Engineer: What is the target, and what are we starting from?

Analyst: The target is shikimate kinase from Nitrospinota, an enzyme of the pathway that supplies aromatic amino acids. The starting design is a 71-residue minibinder built from two helices.

Engineer: Here are the sequences.

Target: MNIVLMGYRGTGKSVVGKILSKQLKRPLFSIDRMIMEDAGCDISDIVEQCGWPRFREMEADVVSRVAVRDGCIIDCGGGVVLNPDNVELLKRNGKVVLLDASLEVILERLQRGRDRPPLTEGLSFEEEQKKVYEERAPLYSAVADMVCDTSRARPGQTVQQIIERMHNYGWI

Starting binder: HSIREEIQELLEIVWAILRATRAEKRITKAKYRIARADGNKQEEAREYLQEMNSLDDLEDDLLIVESILQN

This is the structural model for those sequences.
């Protein structure tokens, strides 16, 4: 059975995935990293050169390759949830753990934990993140088998919560 | 030195390495963009992309160490 991590950037998903992989001794697959490896370029370049539809095709192809595995940790990019076929494949042999946080915490972490200063006014960046957050929150809520609020937890605390709850449910 | 003082010293080292890692990511990203824009440097751009992934891994590992030291 796979552990499928979903959530916005700024929720600590990659670090949580890495700790889970080490503690559970399970391989970790990053969907976005696999897409970039297949394309030989950064995701923003794929979108600029080939458009969002092509990127979503590449994303779905990677999902189909990892979803058939067993005993893995799968770190999903933010757009994986937009395609119900991706969700169906991932849930066949996996449990979806949503790493959640308040929009305010997400924005604070994106500004603090990234070397990406605003290219334009901070309002346009914040408004874009708010729009994405509001559009995707119902999708995440509908697909999650477990929700972990990361707003007031360090990554190790989040991992311990996930492991304990998965044990209690008999999923690991 | 007490164990608390030793842990704090290690945290300060981790934070310094985190700052350096983040700075190197910015430099590597800039090199990637320059090589990407030059049609004759696509293999160099691919190498910089791989280096950015390795720096992401290092940053994640440092954040794991930080989390352990703060418990």
């Amino acid at each position: 059975m796979n552990i499928v991590l979903m959530g916005y950037r700024g929720t600590g998903k990659s670090v949580v995935g890495k700790i889970l992989s080490k503690q559970l001794k399970r391989p970790l697959f990053s969907i976005d990293r696999m897409i970039m490896e297949d394309a030989g370029c950064d995701i923003s370049d794929i979108v600029e050169q080939c458009g969002w539809p092509r990127f979503r095709e590449m994303e779905a192809d990677v999902v189909s390759r990892v979803a058939v595995r067993d005993g893995c940790i799968i770190d999903c990019g933010g757009g994986v949830v937009l395609n119900p076929d991706n969700v169906e494949l991932l849930k066949r042999n996996g449990k979806v753990v949503l790493l959640d946080a308040s929009l305010e915490v997400i924005l604070e972490r994106l500004q603090r934990g990234r070397d990406r200063p605003p290219l334009t006014e901070g309002l346009s960046f914040e408004e874009e993140q708010k729009k994405v957050y509001e559009e995707r929150a119902p999708l995440y809520s509908a697909v999650a088998d477990m929700v972990c609020d990361t707003s007031r937890a360090r990554p190790g605390q989040t991992v311990q919560q996930i492991i304990e709850r998965m044990h209690n449910y008999g999923w690991i | 030195h007490s164990i608390r003082e030793e842990i704090q010293e290690l945290l300060e080292i981790v934070w310094a390495i985190l700052r350096a890692t983040r700075a190197e990511k910015r430099i590597t990203k800039a090199k990637y963009r320059i090589a990407r824009a030059d049609g004759n440097k696509q293999e160099e751009a691919r190498e910089y992309l791989q280096e950015m992934n390795s720096l992401d891994d290092l940053e994640d590992d440092l954040l794991i160490v930080e989390s352990i030291l703060q418990n």

Where does the binder sit?

Analyst: Mostly across the target's helices. One stretch of the site holds the target's Ser14, Val15, Lys18, Ile19 and Lys22. Another runs from Arg33, Met36 and Glu37 through a loop of Gly40, Cys41 and Asp42 to Asp45 and Gln49. At one end lie Arg154, Pro155 and Gly156. All the structures and binding effects here are computed, and none is measured. Each trial is compared with the parent, meaning the best design up to that point.

Engineer: What does D56S do in the first trial?

Analyst: It is predicted to be harmless, with no gain either. The binder's Asp56, on the second helix, only grazes the target's Arg33, and serine does the same. The acid seems to contribute little, and the parent stays as it is.

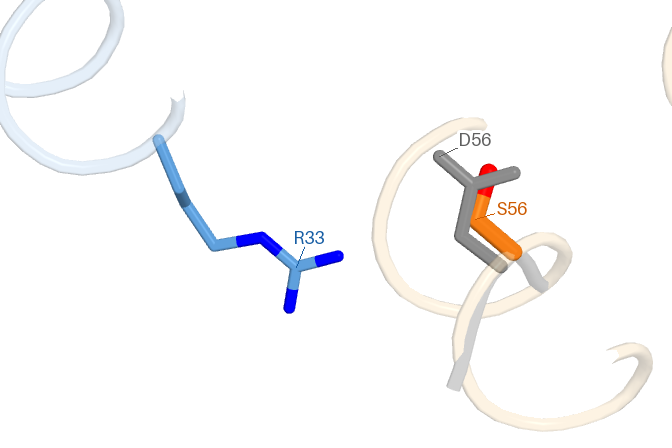
D56S beside the target's Arg33, with the old side chain in gray, the new one in orange and target residues in blue. Only one of the repeated predictions is pictured each time, with dashes for its possible hydrogen bonds; the text follows the consensus of the predictions, so the two can differ.

Engineer: And H1S?

Analyst: Predicted affinity is about level. Neither histidine nor serine makes a lasting contact with the target from the binder's N-terminus, so there is little to gain or lose. His1 remains.

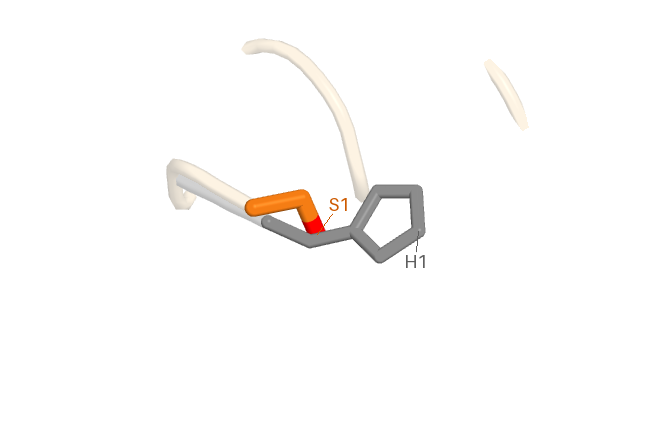
H1S, with the old binder laid onto the new pose and no target residue near enough to draw.

Engineer: How does R46D fare?

Analyst: It is strongly disfavored by the calculation and is dropped. The binder's Arg46, on the second helix, only brushes the target's Glu37 and Gly40, yet with aspartate the complex cannot be modelled reliably. Such light contacts don't explain so large a loss. One possibility is that a negative charge is unwelcome near the target's acidic Glu37.

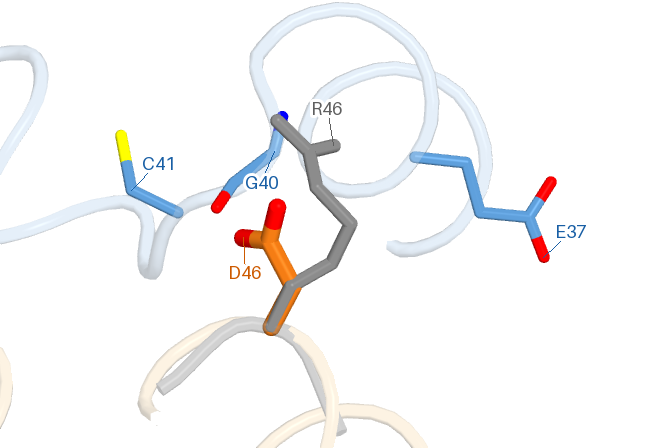
R46D laid onto the earlier design's pose, with the target's Glu37, Gly40 and Cys41.

Engineer: What about R36Y?

Analyst: The modelled interaction is about as strong as before, so Arg36 stays. From the binder's first helix, the arginine rests against the target's Cys41 and Asp45, forms a salt bridge with Asp45 and hydrogen-bonds to Gln49. Tyrosine keeps the packing but neither polar link.

Elsewhere, the binder's Leu49 gains contact with the target's Met36, while its Arg26 leaves the target's Asp115 and its Ser67 loses a hydrogen bond to the Gly156 backbone. The level result suggests that covering this surface may matter more than the salt bridge.

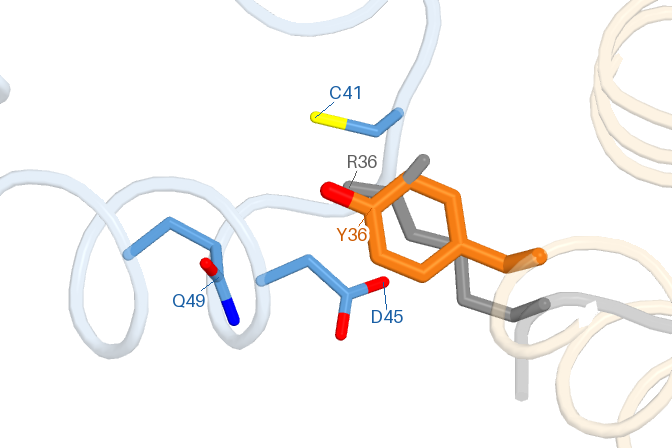
R36Y with the target's Cys41, Asp45 and Gln49.

Engineer: What happens with N71D?

Analyst: Predicted affinity rises. Asn71, the binder's last residue, has no stable partner on the target, whereas aspartate forms a salt bridge with the target's Arg154. The two side chains are nearly the same shape, so the added charge is the likely cause. N71D becomes part of the parent.

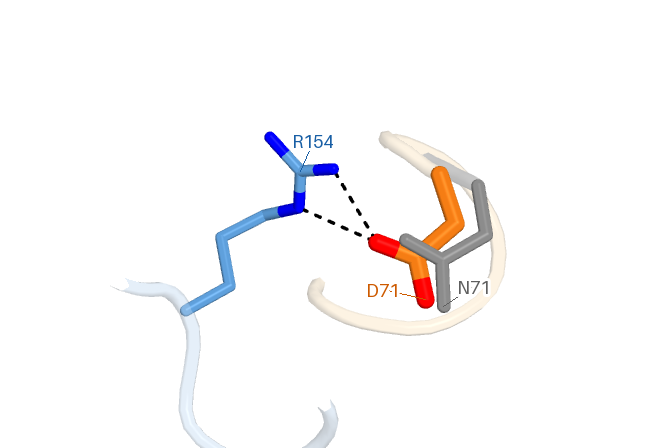
N71D with the target's Arg154.

Engineer: How does N53S compare with that parent?

Analyst: The variant is expected to be a weaker binder. Asn53, on the binder's second helix, lies against the target's Arg33. Serine trades that packing for a hydrogen bond to the same residue. The smaller side chain probably gives up more in surface contact than the bond returns, and the change is discarded.

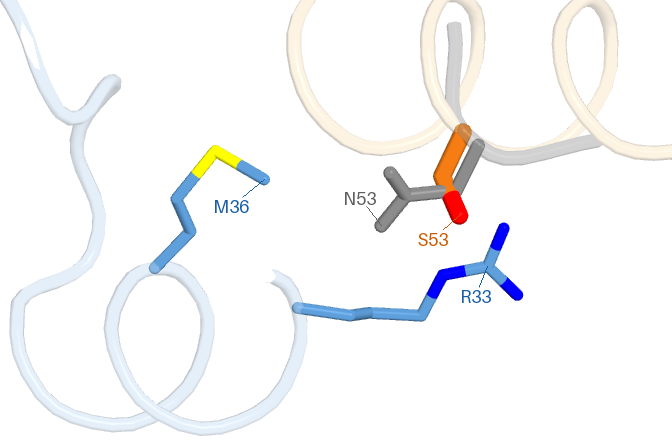
N53S with the target's Arg33 and Met36.

Engineer: And Y32H?

Analyst: The modelled interaction gets much weaker. Tyr32, on the binder's first helix, packs against the target's Asp42 and Asp45, and hydrogen-bonds to both Asp45 and the backbone of Asp42. Histidine instead touches Cys41 and bonds to the backbone of Gly40. The binder's Leu49 also picks up Gly40, while its Ile64 loses contact with the target's Lys18.

Histidine is shorter and has no hydroxyl, so it apparently cannot reproduce the tyrosine's hold on the two aspartates. Tyr32 is kept.

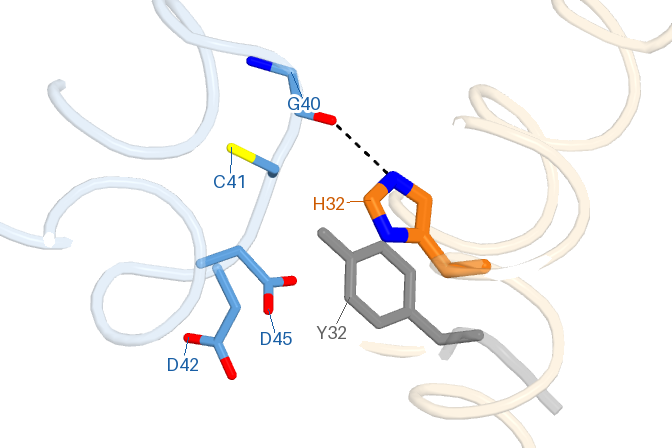
Y32H with the target's Gly40, Cys41, Asp42 and Asp45.

Engineer: Back at position 53, what does N53F do?

Analyst: That change is favored by the calculation and is carried forward. Where asparagine meets only the target's Arg33, phenylalanine spreads across Arg33, Met36 and Glu37, and its backbone hydrogen-bonds to Arg33. The gain comes even though the binder's Asp57 loses its salt bridge to the target's Lys18.

An aromatic ring suits methionine and the hydrocarbon stems of arginine and glutamate. Taken with the serine result, this suggests the position rewards broad packing, despite its charged neighbors.

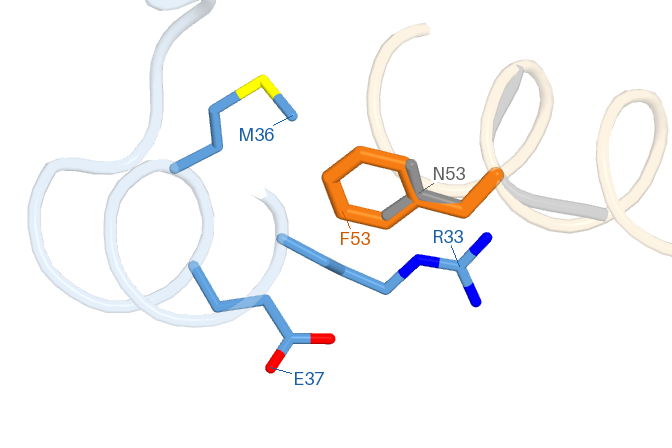
N53F with the target's Arg33, Met36 and Glu37.

Engineer: What is the result for L49Y?

Analyst: Predicted affinity falls sharply, so Leu49 stays. The leucine, on the binder's second helix, nestles against the target's loop of Gly40, Cys41 and Asp42. Tyrosine keeps those contacts and adds Met36, including a hydrogen bond to its backbone.

The rest of the interface shifts, though. The binder's Asp57 and Asp60 gain salt bridges to the target's Lys18, but hydrogen bonds disappear between the binder's Arg36 and the target's Gln49, the Phe53 backbone and Arg33, and the Asp57 backbone and Lys18. A longer side chain with a polar tip may fit this spot poorly and disturb how the binder sits.

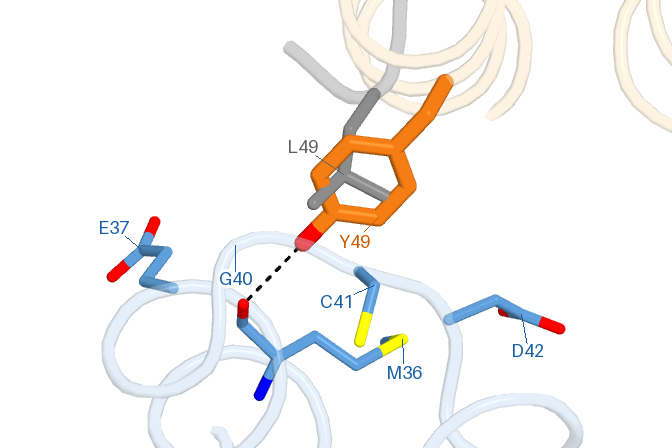
L49Y with the target's Met36, Glu37, Gly40, Cys41 and Asp42.

Engineer: How about I64M?

Analyst: The calculation has no real preference. Ile64, further along the binder's second helix, touches the target's Lys18 and Ile19, while methionine touches Ile19 and Lys22. Each offers a hydrophobic surface to the isoleucine and a lysine stem, which may be why they come out even. The parent retains Ile64.

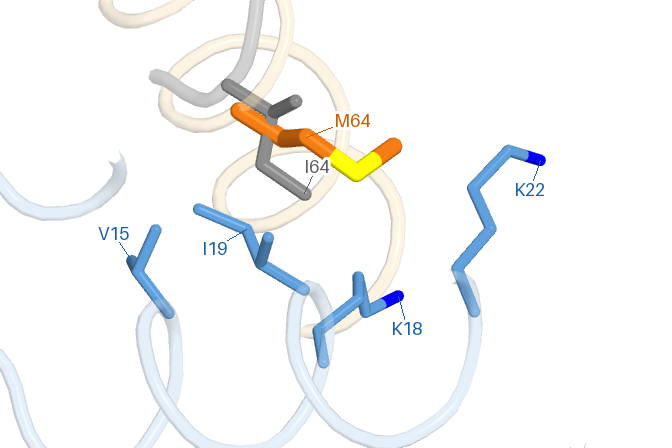
I64M with the target's Val15, Lys18, Ile19 and Lys22.

Engineer: And D57T?

Analyst: It is predicted to be harmful and is not kept. Asp57, on the binder's second helix, has a salt bridge to the target's Arg33 and a hydrogen bond from its own backbone to Lys18. Threonine preserves the backbone bond but, being neutral, cannot form the bridge. That missing charge pair probably accounts for the loss.

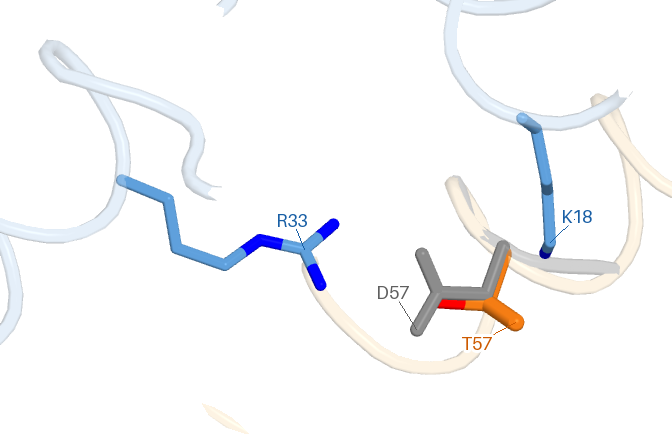
D57T with the target's Lys18 and Arg33.

Engineer: What does L49Q give?

Analyst: It is expected to be a far weaker binder, and the leucine stays again. In place of leucine's fit against the target's Gly40, Cys41 and Asp42, there is no trustworthy model of the complex, so no new contacts can be described. Glutamine, like tyrosine, is longer than leucine and ends in a polar group. Both results fit the idea that this loop prefers a compact, nonpolar partner.

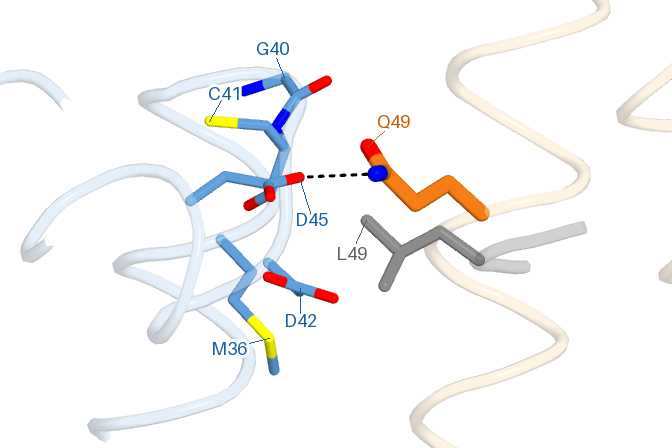
L49Q with the target's Met36, Gly40, Cys41, Asp42 and Asp45.

Engineer: What about S67D?

Analyst: The modelled interaction gets stronger. In the parent, Ser67, near the end of the binder's second helix, only skims the target's Arg154, Pro155 and Gly156. Aspartate forms a salt bridge with Arg154, leans on Pro155 and hydrogen-bonds to the Gly156 backbone. A carboxylate appears well matched to this spot, since it can both pair with the arginine and accept a bond from the backbone. The parent takes on S67D.

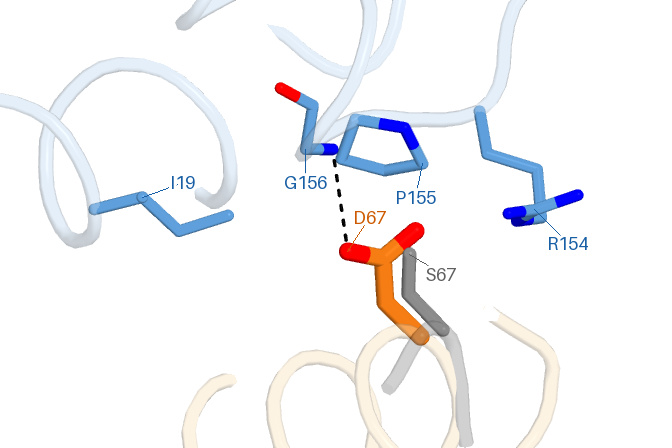
S67D with the target's Ile19, Arg154, Pro155 and Gly156.

Engineer: What if D71N then restores the original residue?

Analyst: Predicted affinity hardly moves. The binder's Asp71 has a salt bridge to the target's Arg154, and asparagine now makes a hydrogen bond there instead. The binder's Arg26 also regains contact with the target's Asp115. With Asp67 already paired to Arg154, the charge at position 71 may matter less than it did earlier. The reversal offers no advantage, so Asp71 is retained.

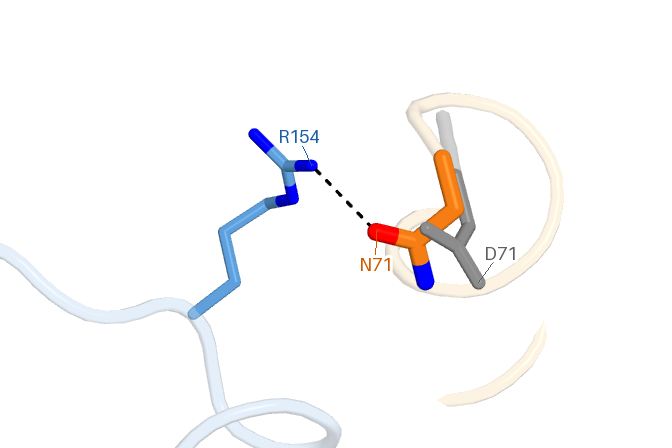
D71N with the target's Arg154.

Engineer: And N40D?

Analyst: It is predicted to be harmless but no help. Position 40 sits in the loop between the binder's helices, and neither asparagine nor aspartate engages the target consistently from there. Asn40 remains.

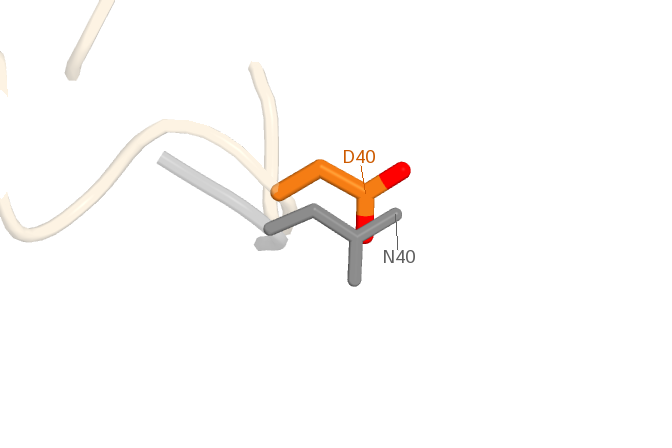
N40D, with no target residue near enough to draw.

Engineer: Which design comes out best overall?

Analyst: The one combining N71D, N53F and S67D. It is expected to be a much stronger binder than the starting design, and its interface is modelled with confidence.

Final binder: HSIREEIQELLEIVWAILRATRAEKRITKAKYRIARADGNKQEEAREYLQEMFSLDDLEDDLLIVEDILQD

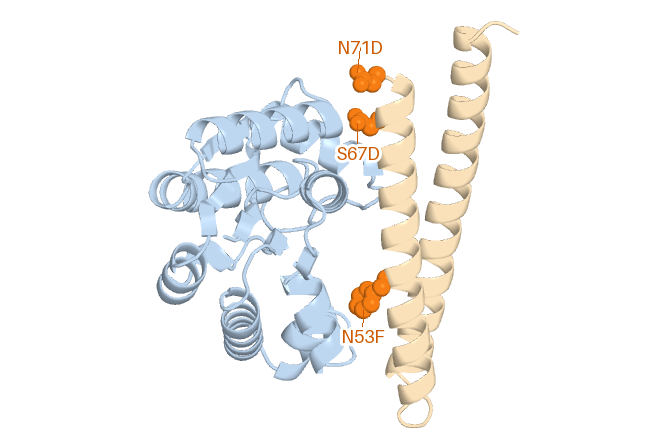
The whole final complex, with the target in pale blue, the binder in pale orange and the side chains that differ from the start as orange spheres.

Engineer: So what does this target want from a binder?

Analyst: The predictions favor tyrosine at binder position 32 to hold the target's Asp42 and Asp45, a compact nonpolar leucine at 49 against the Gly40 and Cys41 loop, and an aromatic ring at 53 across Arg33, Met36 and Glu37. They favor acids facing the target's arginines, at 57 for Arg33 and at 67 for Arg154. An acid at 71 also helps, though seemingly less once Asp67 is present.

There is some latitude at binder position 36, which takes arginine or tyrosine, and at 64, which takes isoleucine or methionine. The binder's Asp60, Asp61, Leu63 and Gln70 complete the modelled interface, along the target's Ser14, Val15, Lys18 and Arg154, but no trial tests them.

The predictions argue against histidine at 32, aspartate in place of Arg46, longer polar-tipped residues at 49, shrinking 53 to serine and removing the charge at 57. They also caution that a new hydrogen bond need not help when it costs packing or unsettles the rest of the interface.